Student: The target is Immunity MXAN-0049 protein domain-containing protein, with this sequence: MYYQLSTFYKRDIYFQYAEENSILYDAFEKGESVDFKKEIIYLIDKIDDYLNDYDILPTYNTPLVSSKFMNLFKNHEKEVQFLKATIIDKKGNRNNTYYVPNILNIVPCLDKERSIIEEKKYGSASIMTIKKLYITPNSIQDFSIIRMKEKKSYIIVTEEFKRRCEDAKLKGFNFIEEGHSIYKDI

The starting minibinder is: NKLREELLEYLLKKAKTEEEFEEIFVKYLDDRDGFGGHPDIDDEKPERMYKILKKEWLKHQRKKK

The two are predicted to dock like this:
Amino acid sequence: MYYQLSTFYKRDIYFQYAEENSILYDAFEKGESVDFKKEIIYLIDKIDDYLNDYDILPTYNTPLVSSKFMNLFKNHEKEVQFLKATIIDKKGNRNNTYYVPNILNIVPCLDKERSIIEEKKYGSASIMTIKKLYITPNSIQDFSIIRMKEKKSYIIVTEEFKRRCEDAKLKGFNFIEEGHSIYKDI
Amino acid sequence: NKLREELLEYLLKKAKTEEEFEEIFVKYLDDRDGFGGHPDIDDEKPERMYKILKKEWLKHQRKKK
């Protein structure tokens, strides 16, 4: 059983990758370790009082994860590189307890026979929209977390990954079972 | 509107051709599709957003020349 990794957060926001970062935000979609020793800056309007209740935070690309998440998966160095992040709000308050989980494996795993897929075009560019996601059996091999090669914004996790997060009582995770979607028609 | 304004600012800085504009816009939608916990803060349909942003971007490209 496979799941698309998603998040819950108390209010409707995204933590914004700062343009001032010397690494481009798409560096974390390439399946390659980065050699970066500076902090990675994320921006928000206000650091919420309840921020630390969440072990995963919504961004547009790669989520931010807590130290608890990092410690749970630190032995997965072949799958995830953790990079230190700093959250800064408009008042200049800082939080530095979160990490970028750079996912190192990009795997073709979309089951095109069972999945419901649409293509949308904007000029000469196109985007694939997945209305129902199925994962090709055995395509993820021994990995527990990967980026889908066909749609790199999709992070796919195993049942074991989900169970470890739940057993550790990590908060803010939304595991979307294959064949289901939180977007559009189900 | 805030998300559209932020995307416009980014497009004005980064997109130098219509092809780059289109690729950046599609990348934005793809990122929004994948990483969740993001309710639709902006209920604007992608097609309408595209038209508004393209009009604004083209206007600024003419002023640069």

Tutor: All structures and binding effects here are computed, not measured.

Student: What does F25Y/V26R do? The binder's F25 and V26 both rest on target Y122, and V26 also meets A125, S126 and I127.

Tutor: Predicted affinity falls. The new tyrosine still meets Y122, but the arginine keeps only A125, and the binder shifts. A long, charged side chain probably fits this largely nonpolar patch less well than valine.

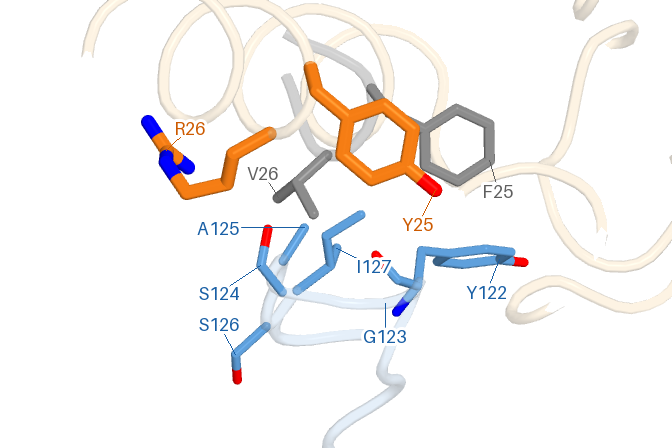
F25Y/V26R beside target Y122 through I127, with old side chains gray, new ones orange and target residues blue. In every panel, a dashed line is a polar contact in that particular model; the text counts only contacts that most of the models share.

Student: And F25W/Y28T, again from the start? Binder F25 touches target Y122, and binder Y28 touches target Y60.

Tutor: The pair is predicted to be harmless, but brings no gain, so the parent sequence stays. Tryptophan keeps the Y122 contact, while threonine has no steady partner, suggesting that the ring at position 28 is dispensable.

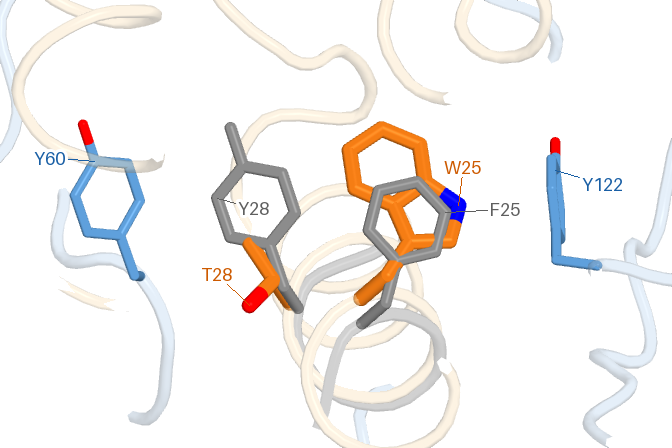
F25W/Y28T with target Y60 and Y122.

Student: What about E6Y/E22D? Binder E6 grazes target Q16, while E22 lies against target Y122 and G123 and hydrogen-bonds to S124.

Tutor: Predicted affinity rises, and this mutant becomes the parent sequence. Aspartate leaves Y122 but keeps G123 and the S124 bonds, and the tyrosine only brushes target Q16 and Y60. The shorter acid may suit this loop, but the contacts don't clearly explain the gain.

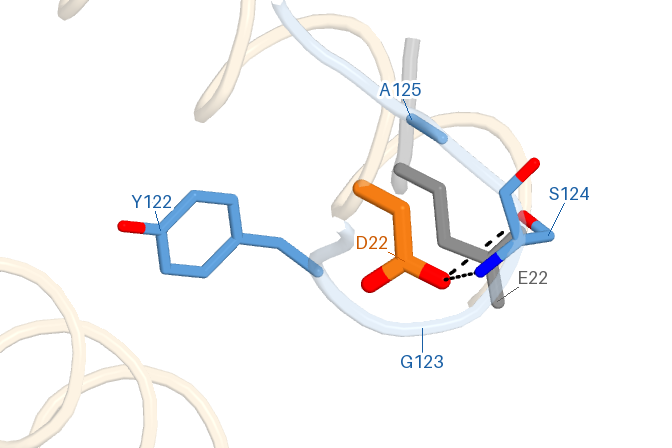
E22D beside target Y122, G123, S124 and A125.

Student: How does Y6S/D33I fare? Binder Y6 has those light contacts, and D33 forms a salt bridge with target K151 and hydrogen bonds with Q4 and Y183.

Tutor: It is computed to be unfavorable. Serine makes no lasting contact, and isoleucine merely skims the target. Losing the acid opposite K151 is a plausible cause, though the two substitutions aren't separated.

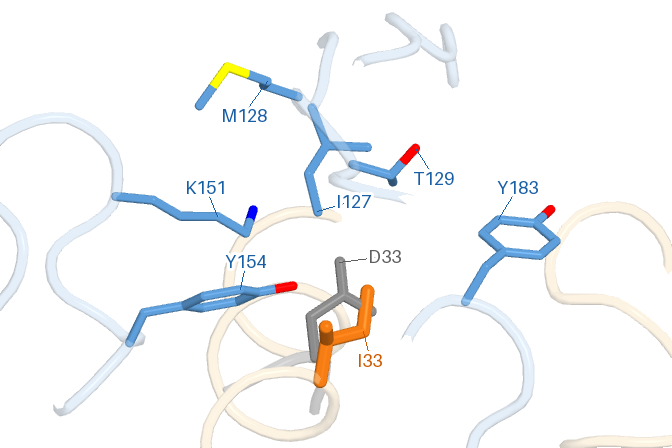
D33I among target I127, T129, K151, Y154 and Y183.

Student: What happens with K13R/G37N? Binder K13 pairs with target E19, and G37, in a binder loop, lightly touches target S6 and Y14.

Tutor: The predicted effect is positive, and both substitutions join the parent sequence. Arginine preserves the salt bridge, while asparagine hydrogen-bonds to the backbone of target I13 and settles against Y14. Adding a polar side chain where glycine had none may be what helps, but arginine could contribute too.

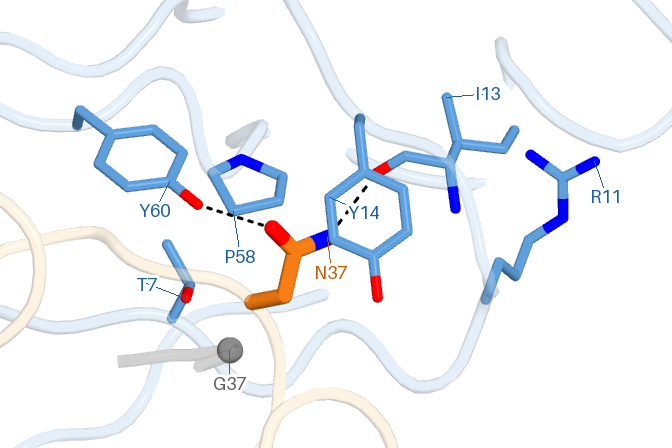
G37N near target T7, R11, I13 and Y14.

Student: And R32Y/P46K? Binder R32 leans on target Y60, and P46, in the third helix, on target Y122.

Tutor: Predicted affinity hardly moves, so neither is kept. The tyrosine now meets target Y14, and the lysine hydrogen-bonds to target Y183. The new contacts may roughly replace the old.

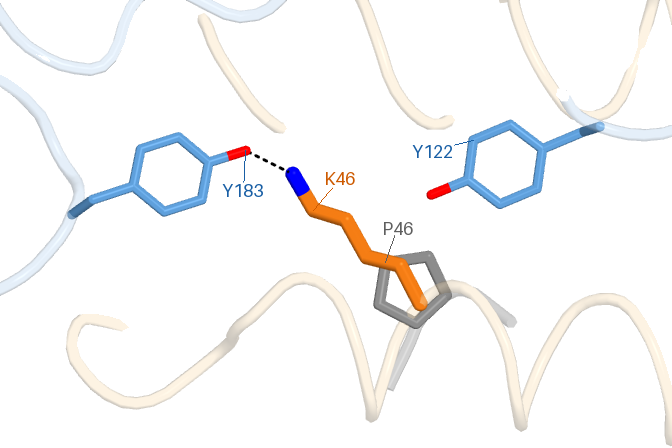
P46K with target Y122 and Y183.

Student: What does K27L/D31I do? Binder K27 lies on target Y25 and pairs with E29. Binder D31 sits near that same acid and touches target Y60 and N61.

Tutor: It is predicted to be harmful. Leucine hardly reaches Y25, and isoleucine retains only Y60. Removing D31 should ease charge repulsion, but the lost salt bridge and packing probably outweigh that.

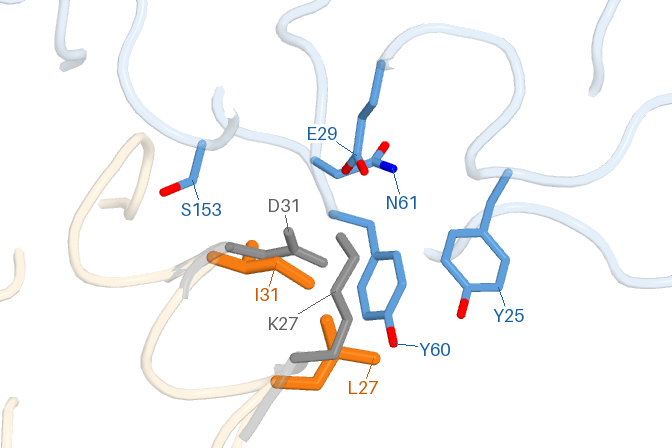
K27L/D31I with target Y25, E29, Y60 and N61.

Student: How about K14R/G34H? Binder K14 forms a salt bridge with target E19, and the backbone of G34 hydrogen-bonds to target S6.

Tutor: The predicted effect is negative. Histidine keeps that bond and adds contacts with target Q4, S153 and Y154, but arginine only grazes E19. The binder's D33 and F35 also lose packing against target K151 and L5, respectively, so the bulkier residue may disturb its neighbors.

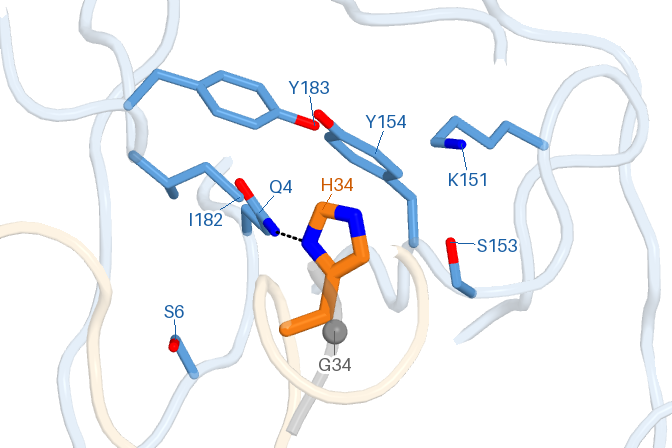
G34H among target Q4, S6, K151, S153 and Y154.

Student: And Y28H/L29A, in the second helix? Binder Y28 contacts target Y60, and L29 contacts target Y122.

Tutor: Here predicted affinity falls. Histidine stays on Y60 and adds a hydrogen bond, whereas alanine loses Y122 and just brushes target I127. Since threonine was tolerated at position 28, losing leucine's nonpolar bulk is the likelier cause.

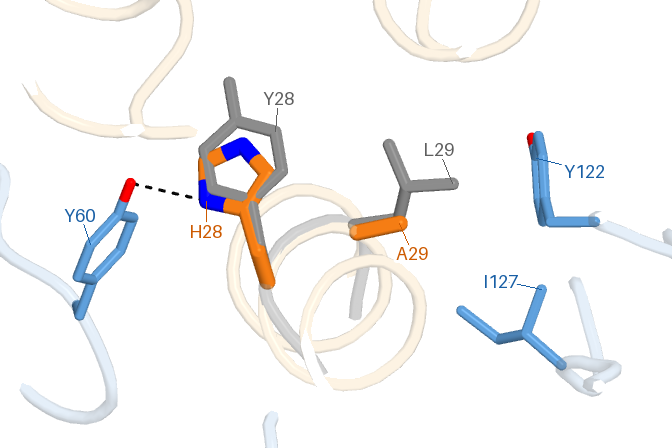
Y28H/L29A with target Y60, Y122 and I127.

Student: What comes of P39M/E47K? Binder P39 has no steady partner, and E47 only skims target K120 and Y122.

Tutor: The change is computed to be neutral, and the parent sequence stands. Methionine finds no partner either. Lysine lies against Y122 and hydrogen-bonds to the backbone of target K121, but binder Y28 loses target Y60, perhaps offsetting that.

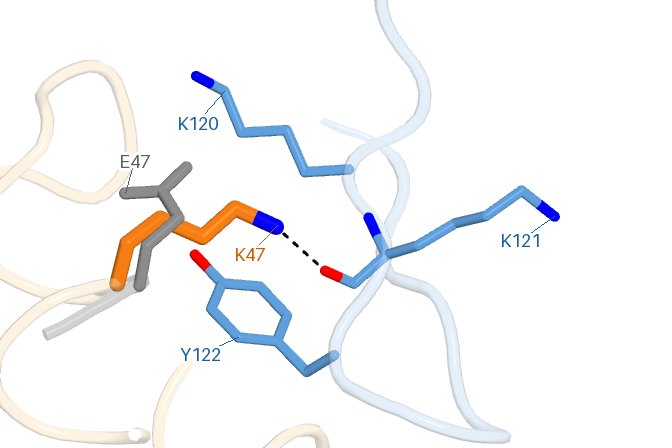
E47K beside target K120, K121 and Y122.

Student: What about D22E/Y50I? Binder D22 holds target G123 and S124, while Y50 rests on target Y122 and hydrogen-bonds to the G123 backbone.

Tutor: Predicted affinity falls sharply. Glutamate recovers its original contacts, and isoleucine still touches Y122 but cannot supply the hydrogen bond. Tyrosine's reach and hydroxyl probably matter, although undoing E22D may share the blame.

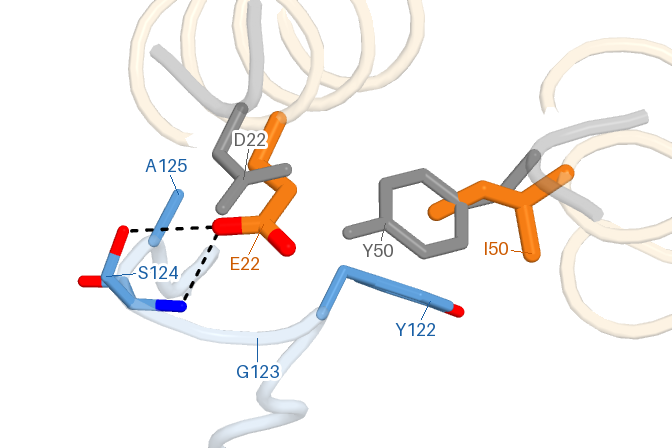
D22E/Y50I beside target Y122, G123, S124 and A125.

Student: And K2R/E19V? Binder K2 touches target Y14 and pairs with D45, and the binder's own E19 grazes target S124.

Tutor: This mutant is predicted to be harmless, though it isn't adopted. Arginine has only faint contact with target D12, Y14 and D45, and valine still grazes S124. The salt bridge at this end of the binder seems to add little.

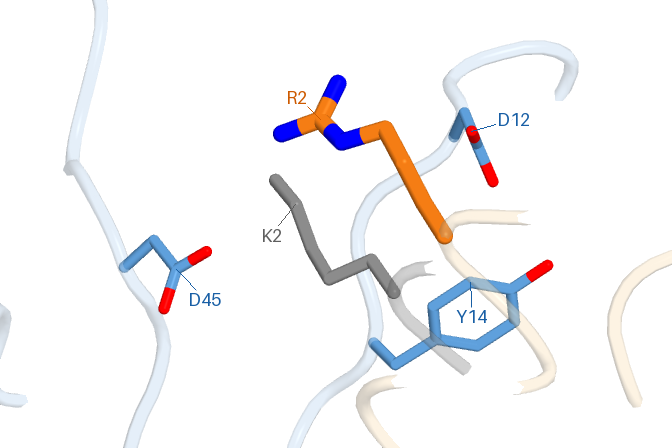
K2R with target D12, Y14 and D45.

Student: How does Y6H/E47Q do? In the current parent sequence, binder Y6 lies on target Y14 and Q16 and hydrogen-bonds to D45, while E47 skims target K120 and Y122.

Tutor: The predicted effect is negligible, so nothing is carried forward. Histidine loses steady contact, while glutamine meets Y122 and bonds to the backbone of target K121. The changes may cancel, or both may matter little.

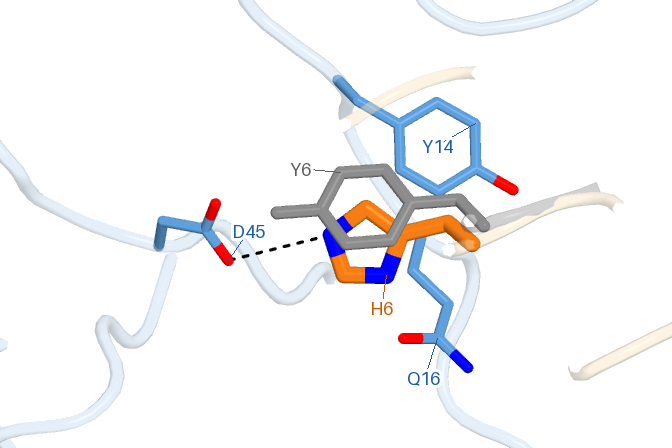
Y6H with target Y14, Q16 and D45.

Student: What happens with D30Y/Y50P? Binder D30 touches target I127, pairs with K151 and hydrogen-bonds to S153. Binder Y50 engages target Y122 and G123.

Tutor: It is computed to be strongly unfavorable. The binder can't be placed reliably, so its new contacts are unknown. Tyrosine removes a well-paired charge, and proline may disrupt the third helix; either could be responsible.

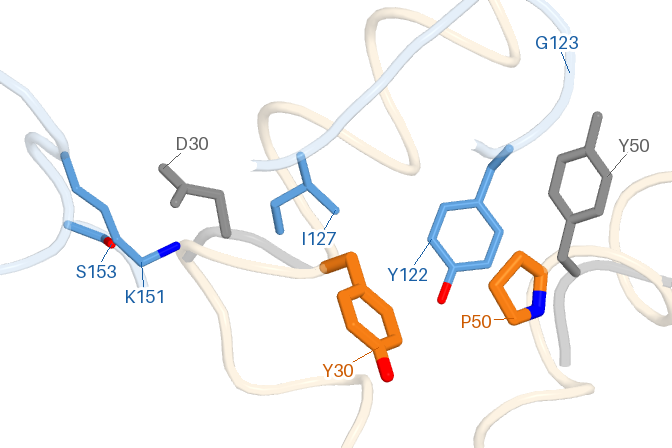
D30Y/Y50P laid onto the parent sequence's pose, with target Y122, G123, I127, K151 and S153.

Student: And D33E/F35W? Binder D33 pairs with target K151. Binder F35 nestles among target L5, S6, I56, Y60, P63 and I155, with backbone bonds to T59 and Y60.

Tutor: Predicted affinity is about level, leaving the parent sequence in place. Glutamate keeps the salt bridge and hydrogen-bonds to target Q4, T129 and Y183. Tryptophan sits differently, against target P58, N61, T62, P63 and S153. Retaining an acid and an aromatic ring may be enough here.

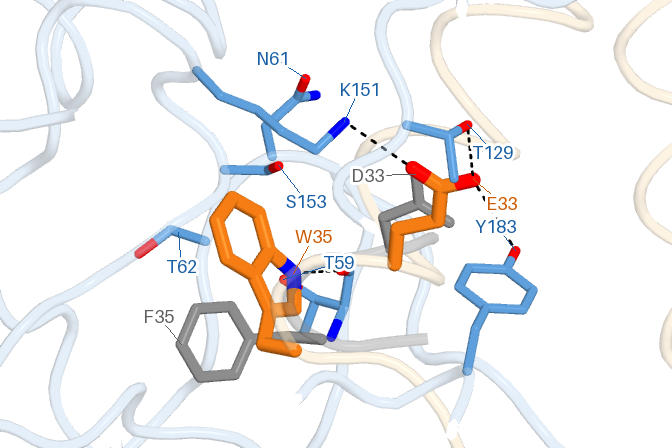
D33E/F35W with target T59, N61, T62, T129, K151, S153 and Y183.

Student: Which design is best overall?

Tutor: The one carrying E6Y/K13R/E22D/G37N, with a confidently modelled interface and predicted affinity far above the start: NKLREYLLEYLLRKAKTEEEFDEIFVKYLDDRDGFGNHPDIDDEKPERMYKILKKEWLKHQRKKK

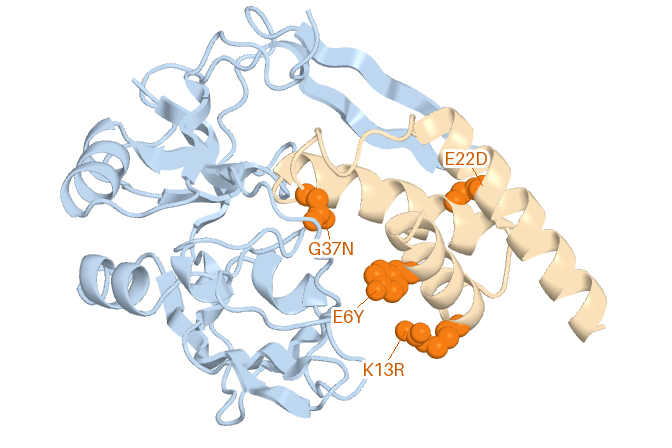
The final complex, with the target pale blue, the binder pale orange and side chains that differ from the start as orange spheres.

Student: So what does this target want from a binder?

Tutor: Substitutions came in pairs, so individual roles are inferred. The predictions favor nonpolar and aromatic packing around target Y122, from binder V26, L29, a ring at 25, and Y50, which also bonds to the target backbone. They favor matched charges too: acids at binder 30 and 33 facing target K151, lysine at 27 facing target E29, and R13 and K14 facing target E19. Short polar side chains at binder 22 and 37 hydrogen-bond to target loops, and an aromatic at 35 sits by target P63. Binder positions 2, 6, 19, 28, 32, 39, 46 and 47 look more forgiving.

The predictions argue against a long, charged residue at binder 26, bulk at 34, trimming L29, replacing Y50 with isoleucine or proline, and trading the second helix's salt bridges for hydrophobic side chains.